The target is a STAS domain-containing protein: MTINLPDSPSAPTVDPHWTMSHGDSAFYEIKFTQGTTLNRFLLDEIGSQYCRQNENDRIRVIVHLSGLVDVCPDVAAHLSKAPESTRLALFGNSHVDQVLSGFLMADLSTTKIAKYVTRFDDAIAFLKE

The starting antibody Fv, with VH and VL each numbered sequentially: VH: EVHLVESGGALVKPGGSLKLSCAASGFTFSNIEESWVRQTPDKRLEWVATIRFWVGLGYYPDSVKGQFTISRDNAKNTLYLQMSSLKSEDTAMYYCSIRQRAPMAYWGQGTSVTVSS VL: DVLMTQTPLSLPVSLGDQASISCKSSQSLVFGGGINLLEWYLQKPGQSPKLLVYKASNRLSGVPDRFSGSGSGTDFTLKISRVEAEDLGTYYCFQDLPPPHAFGGGTKLEIK

This is the structural model for those sequences.
Amino acid sequence: MTINLPDSPSAPTVDPHWTMSHGDSAFYEIKFTQGTTLNRFLLDEIGSQYCRQNENDRIRVIVHLSGLVDVCPDVAAHLSKAPESTRLALFGNSHVDQVLSGFLMADLSTTKIAKYVTRFDDAIAFLKE
Amino acid sequence: EVHLVESGGALVKPGGSLKLSCAASGFTFSNIEESWVRQTPDKRLEWVATIRFWVGLGYYPDSVKGQFTISRDNAKNTLYLQMSSLKSEDTAMYYCSIRQRAPMAYWGQGTSVTVSS
Amino acid sequence: DVLMTQTPLSLPVSLGDQASISCKSSQSLVFGGGINLLEWYLQKPGQSPKLLVYKASNRLSGVPDRFSGSGSGTDFTLKISRVEAEDLGTYYCFQDLPPPHAFGGGTKLEIK
Repeated sequence: MTINLPDSPSAPTVDPHWTMSHGDSAFYEIKFTQGTTLNRFLLDEIGSQYCRQNENDRIRVIVHLSGLVDVCPDVAAHLSKAPESTRLALFGNSHVDQVLSGFLMADLSTTKIAKYVTRFDDAIAFLKE
Repeated sequence: EVHLVESGGALVKPGGSLKLSCAASGFTFSNIEESWVRQTPDKRLEWVATIRFWVGLGYYPDSVKGQFTISRDNAKNTLYLQMSSLKSEDTAMYYCSIRQRAPMAYWGQGTSVTVSS
Repeated sequence: DVLMTQTPLSLPVSLGDQASISCKSSQSLVFGGGINLLEWYLQKPGQSPKLLVYKASNRLSGVPDRFSGSGSGTDFTLKISRVEAEDLGTYYCFQDLPPPHAFGGGTKLEIK
């Protein structure tokens, strides 16, 4: 895996490519700056910040896909290492979002770690399972 | 209830190598961000490495990047710091520190590294 | 990298005094959702540092309420309303933004 991995230690310290907030729901929501590529460095930072902000032992998060333009090939492999109790509601409504959700779930076919949803109520329902 | 014990500190000559260990108990590693912090003789604290648990990437300041490597053995619940090309400015007390979710931070007692000819 | 400046470097006090320690950062420490990623540590002589305050103002469980963290953005303060002997030592602020991280230079709280 050599063509899509940044080798720059400065990527985690540049302007944020993402935000995390807690809306009216019980769950944190992740949003991406428009034009963002998700790589393993960004995934690692998101995971760390989520764990430091989240009081629960289980990972339950809504991921808004609309800012993403690409997902690096090794991201799915890292997501597959998540605990089985993890739930990621991959929220989107465009063809690009649906394609990107497929890249994210490439290695998750045998678990309930992630689900692509187009309605917010479906995201909430999945996180409550 | 979280206990951290560092070991491996020694006197080494400039250019030498050393591997520090931090044995941890009383936590699950699935929630852990783990770090090495050093305290130089002038009492300044310097963060020198962090490993984030899920993806397992190591992060370093420019001062030690390429010189230090953080790693973890999950089976032994042990954190490591591999140090190479040691210089006199690397002389310090080295602490390991574990951050679970807020509001927790746990520190060991430190292990001393002296780099001197 | 984010520079962390603590003042004063040394703070002599009598027991029972109020103490105030300043920490300034070269960049805003506000991250995701308006959270100030600033921590305060105390290192007593012969001991490792111990966390007192996280997210600028939240006391760790077990930390006495005479400790109070405040501030936002680039300017932060730790106050001790009534210094006790066990509060003596060196205080460090720490910025916990995504790496690289940095400590302040320290403030030694000591008896006059």

All structures and binding outcomes here are computed, not measured.

## Mutant 1

Applied to the starting design, VH N31F with VH R52G is predicted to favor binding. VH N31 has no steady contact, whereas phenylalanine packs against target Y50, C51 and I59. Glycine gives up the arginine's packing and its hydrogen bond to target S48, and the pose shifts. The new hydrophobic contact may outweigh that loss, though neither mutation is tested alone. This becomes the current lead.

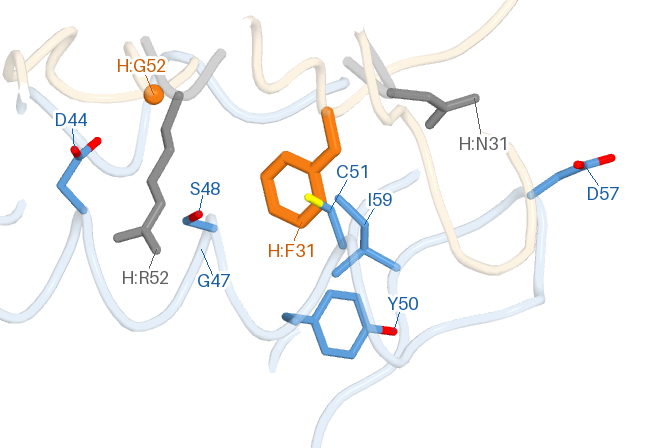
VH N31F and R52G near target D44, S48, Y50, C51 and I59, with old side chains gray, new ones orange and target residues blue. Dashes in these pictures mark polar contacts in a single prediction; the text goes by what most predictions agree on, which may be fewer bonds.

## Mutant 2

Against the target, VH G52E makes for a far worse predicted binder. The glycine sits at the edge of target D44, so glutamate probably brings two negative charges together. No reliable pose emerges to confirm this, and the lead stays.

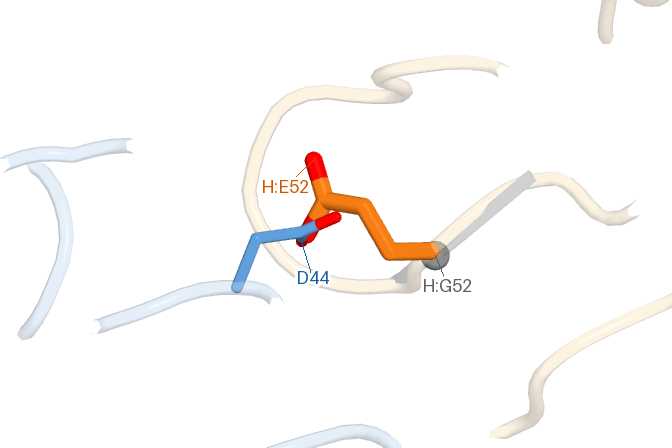
VH G52E, overlaid on the earlier pose, beside target D44.

## Mutant 3

Once VH W54M, VH V55T and VL D96S are in the sequence, predicted affinity is about unchanged. Threonine adds a hydrogen bond to target D44. Methionine gains a backbone bond there and keeps target L43, but loses the tryptophan's packing on L79 and A82. Serine forfeits a salt bridge to target R52. Gains and losses may cancel, and the lead is retained.

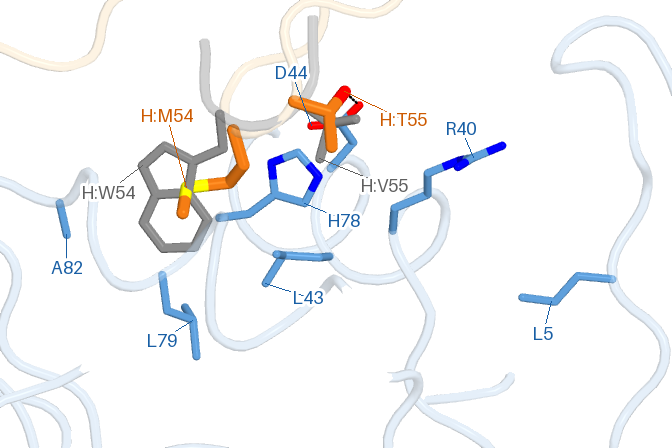
VH W54M and V55T among target L43, D44, H78, L79 and A82.

## Mutant 4

The combination of VH F53E, G56M and R101H with VL I35N is predicted to be strongly affinity-reducing. In the lead, VH R101 forms a salt bridge with target D57, which histidine is unlikely to keep. VH F53 and G56 both border target D44, where extra negative charge or bulk could be unwelcome, while VL I35 only grazes target Q53. Without a dependable pose these are guesses, and the set is dropped.

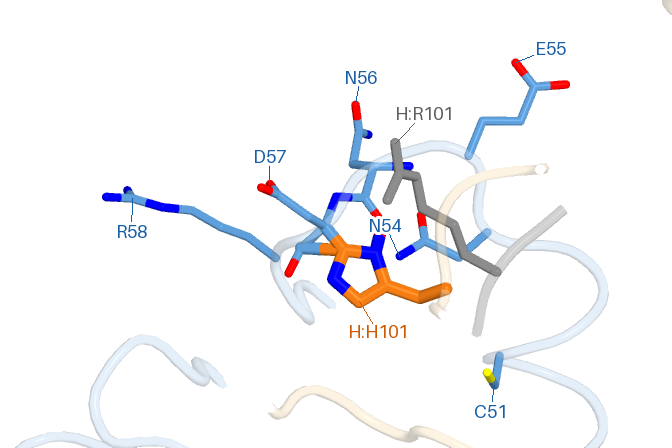
VH R101H near target E55, N56 and D57.

## Mutant 5

Applied to the current lead, VH F29Y, VH R101L and VL V30T disfavor binding in the model. Leucine cannot replace the arginine's salt bridge to target D57 or its hydrogen bond to the E55 backbone. Neighboring VH A102 also loses its backbone bonds to target C51 and N54. The other two positions make no steady contact before or after, so a greasy residue against this polar loop is the likeliest cause. The lead stands.

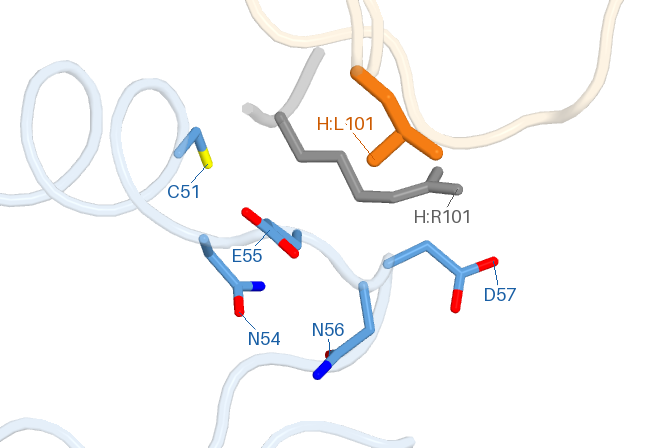
VH R101L alongside target N54, E55, N56 and D57.

## Mutant 6

VH F53L with VH Y59P makes for a much worse computed binder. VH F53 only brushes the target, but VH Y59 hydrogen-bonds to target D44 and packs on S8. Proline removes that hydroxyl and may distort the CDR-H2 backbone, although there is no trustworthy pose to inspect. Neither mutation is kept.

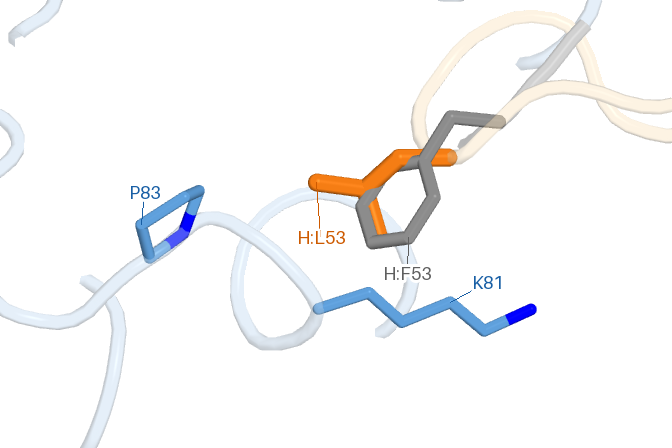
VH F53L near target K81 and P83.

## Mutant 7

With VH V55T alone, affinity is expected to be higher. Threonine is close to valine in shape and preserves the packing on target R40, D44 and H78, while its hydroxyl adds a hydrogen bond to D44. The pose shifts, and the VH F53 backbone now bonds to that aspartate too. This suggests that the other two mutations in mutant 3 together offset a useful one. This is the new lead.

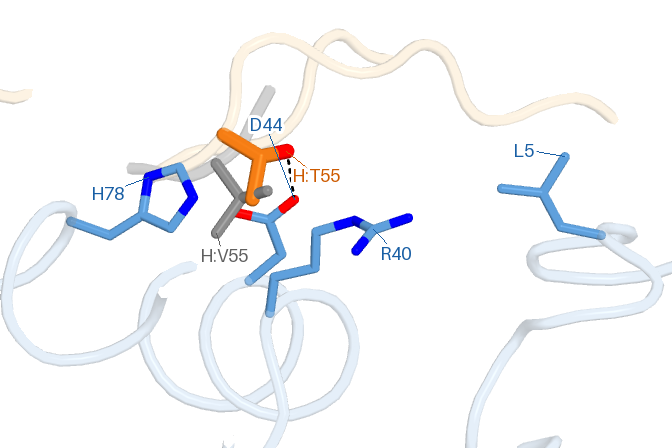
VH V55T against target R40, D44 and H78.

## Mutant 8

VH I32A, VH P103R and VL D96N are together predicted to be affinity-enhancing. Asparagine trades the salt bridge to target R52 for a hydrogen bond and keeps the packing, so a negative charge seems dispensable here. The new alanine and arginine only graze target C51 and E55, respectively. The contacts do not clearly explain the gain, but all three mutations carry forward.

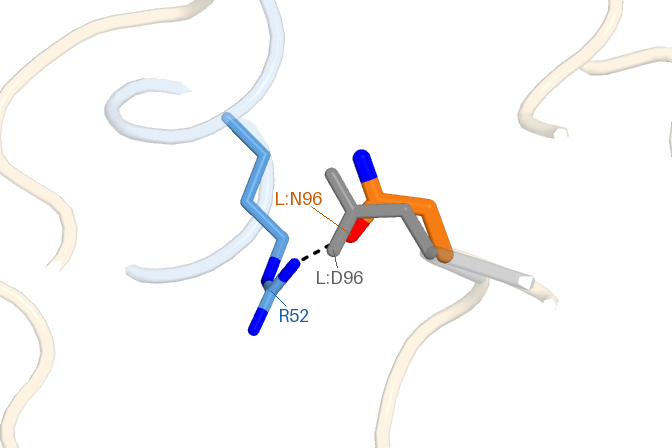
VL D96N beside target R52.

## Mutant 9

Applied to the current lead, VH W54N and Y59W with VL I35L and L97D strongly disfavor predicted binding. Asparagine bonds to target D44 but abandons the tryptophan's packing on L43, L79 and A82. At VH 59, tryptophan touches target P9 and loses the tyrosine's contacts with F41 and D44. VL L35 gains packing on target Q53 and VL D97 a salt bridge to target R52, apparently too little to repay the CDR-H2 losses. The lead is unchanged.

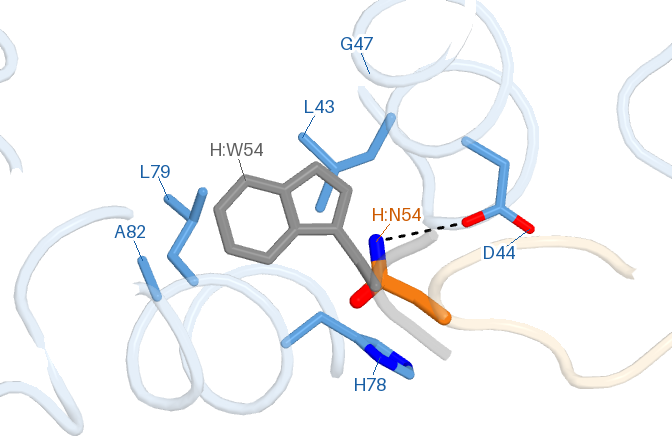
VH W54N near target L43, D44, H78, L79 and A82.

## Mutant 10

Against the target, VL G32S, P98T and P99R make for a better modelled binder. Serine turns a glancing contact into packing on target T19 and a hydrogen bond to the M20 backbone. Arginine reaches target S48 with a hydrogen bond where proline had no steady contact. These additions plausibly outweigh the packing that VL 98 loses on target E45 and Q49. The trio joins the lead.

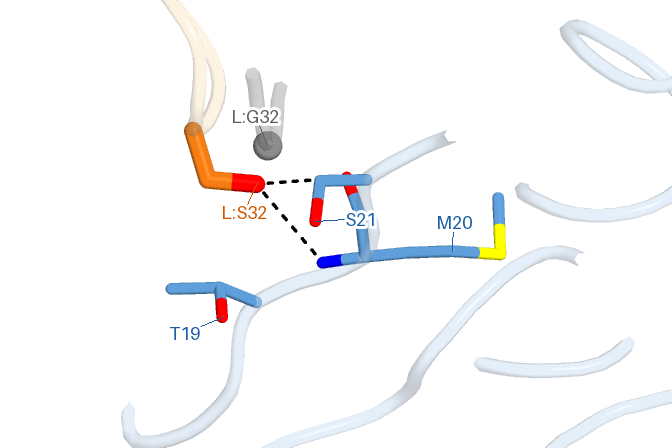
VL G32S next to target T19, M20 and S21.

## Mutant 11

Once VH G58R is in the sequence, computed affinity is far lower. The glycine lies near target D7, yet arginine forms no salt bridge there, only a backbone bond to S8. Meanwhile, VH F53 loses its bond to target D44 and VH Y59 its packing on target F41. CDR-H2 may need glycine's small size or flexibility to seat properly, so the lead keeps it.

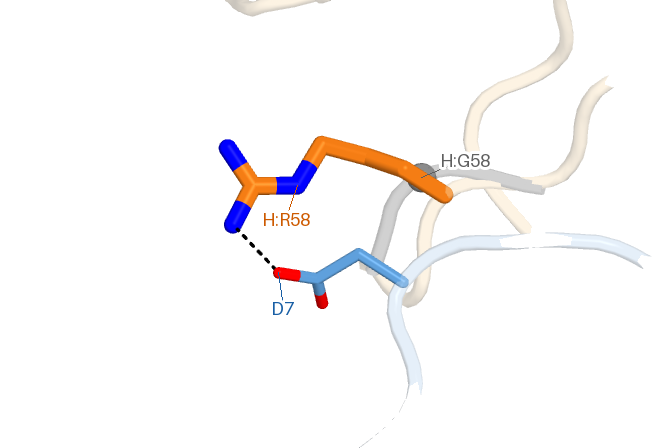
VH G58R near target D7.

## Mutant 12

The prediction for VH Y59S with VL F31Y and R99D is a large drop in affinity. Serine loses all of the tyrosine's steady contacts, including the hydrogen bond to target D44. VL Y31 gains a bond to the target M20 backbone but leaves W18, and VL D99 gives up the bond to target S48. As the pose shifts, VH E33 also releases that serine. The damage probably has several sources, and the set is discarded.

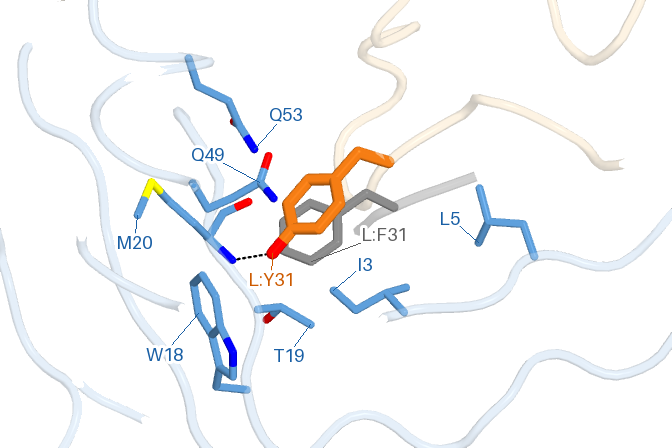
VL F31Y among target W18, M20, Q49 and Q53.

## Mutant 13

Applied to the current lead, VH F31G, W54E and Y59R with VL L97H are expected to weaken binding greatly. Glycine removes the packing on target K81, A82 and P83. Glutamate loses target L79 and A82 and puts an acid near D44. Arginine makes salt bridges to target D7 and E45 but loses F41 and D44, while VL 97 remains peripheral. The new charge pairs seem a poor exchange for three aromatic side chains, and the lead holds.

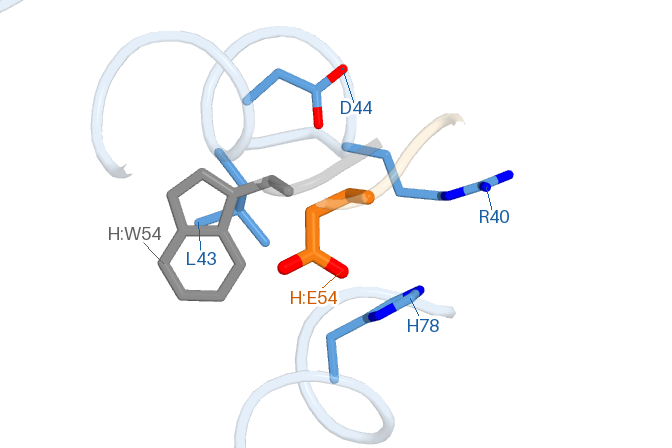
VH W54E near target L43, D44 and H78, with the old binder overlaid on the new pose.

## Mutant 14

VH G52T, F53T, Q100K and R101N make for a better predicted binder. VH T52 packs on and hydrogen-bonds to target D44, suggesting that this position has room for a small neutral donor. VH T53 loses the phenylalanine's packing on target G47, C51 and I59, but the pose shifts and VH F31 settles onto G47, Y50 and C51. VH N101 makes fewer contacts than arginine but, unlike the earlier leucine, bonds to the target N56 backbone. VH 100 still only skims target C51. No single mutation can be credited, and all four are kept.

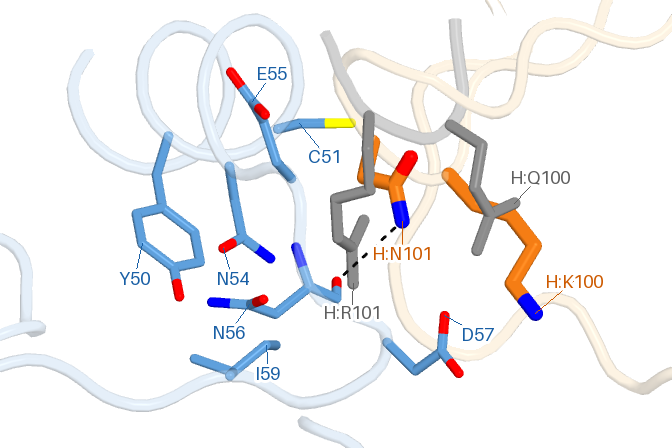
VH R101N and Q100K near target C51, N54, N56 and D57.

## The final design

Mutant 14 is the best overall and is predicted to bind far better than the start, with a confidently modelled interface: VH: EVHLVESGGALVKPGGSLKLSCAASGFTFSFAEESWVRQTPDKRLEWVATITTWTGLGYYPDSVKGQFTISRDNAKNTLYLQMSSLKSEDTAMYYCSIRKNARMAYWGQGTSVTVSS VL: DVLMTQTPLSLPVSLGDQASISCKSSQSLVFSGGINLLEWYLQKPGQSPKLLVYKASNRLSGVPDRFSGSGSGTDFTLKISRVEAEDLGTYYCFQNLTRPHAFGGGTKLEIK

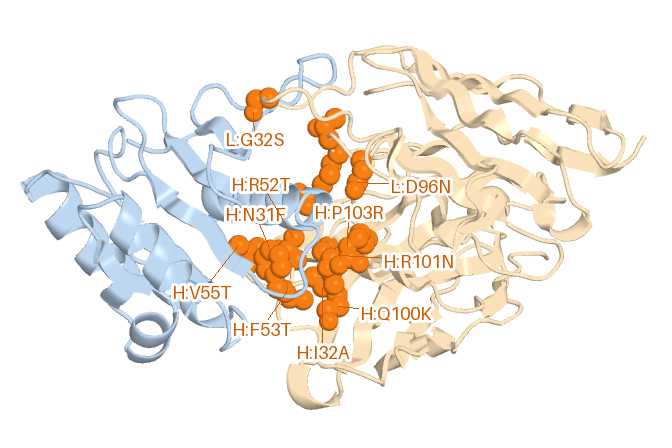
The final complex, with the target pale blue, the binder pale orange and side chains that differ from the start as orange spheres.

The predictions favor neutral hydrogen-bond donors around target D44, supplied by VH T52, W54, T55 and Y59. VH T55 has the cleanest support, because it improves the lead on its own. Aromatic packing is favored too: VH F31 on target Y50, C51 and I59, VH W54 on the helix around target G47, and VL F31 on target W18 and M20.

Target S48 and R52 take polar partners, with VH E33 engaging both, VL R99 bonding to the serine and VL N96 contacting the arginine. The target loop from N54 to D57 suits a hydrogen-bonding side chain at VH 101 and backbone pairing with VH A102. VL S32 adds a small hydroxyl against the target M20 backbone.

The predictions argue against glutamate at VH 52 and arginine at VH 58. With less certainty, since other mutations come along each time, they also disfavor leucine at VH 101, asparagine or glutamate at VH 54, and replacing VH Y59. A new salt bridge is no reason by itself to give up existing packing.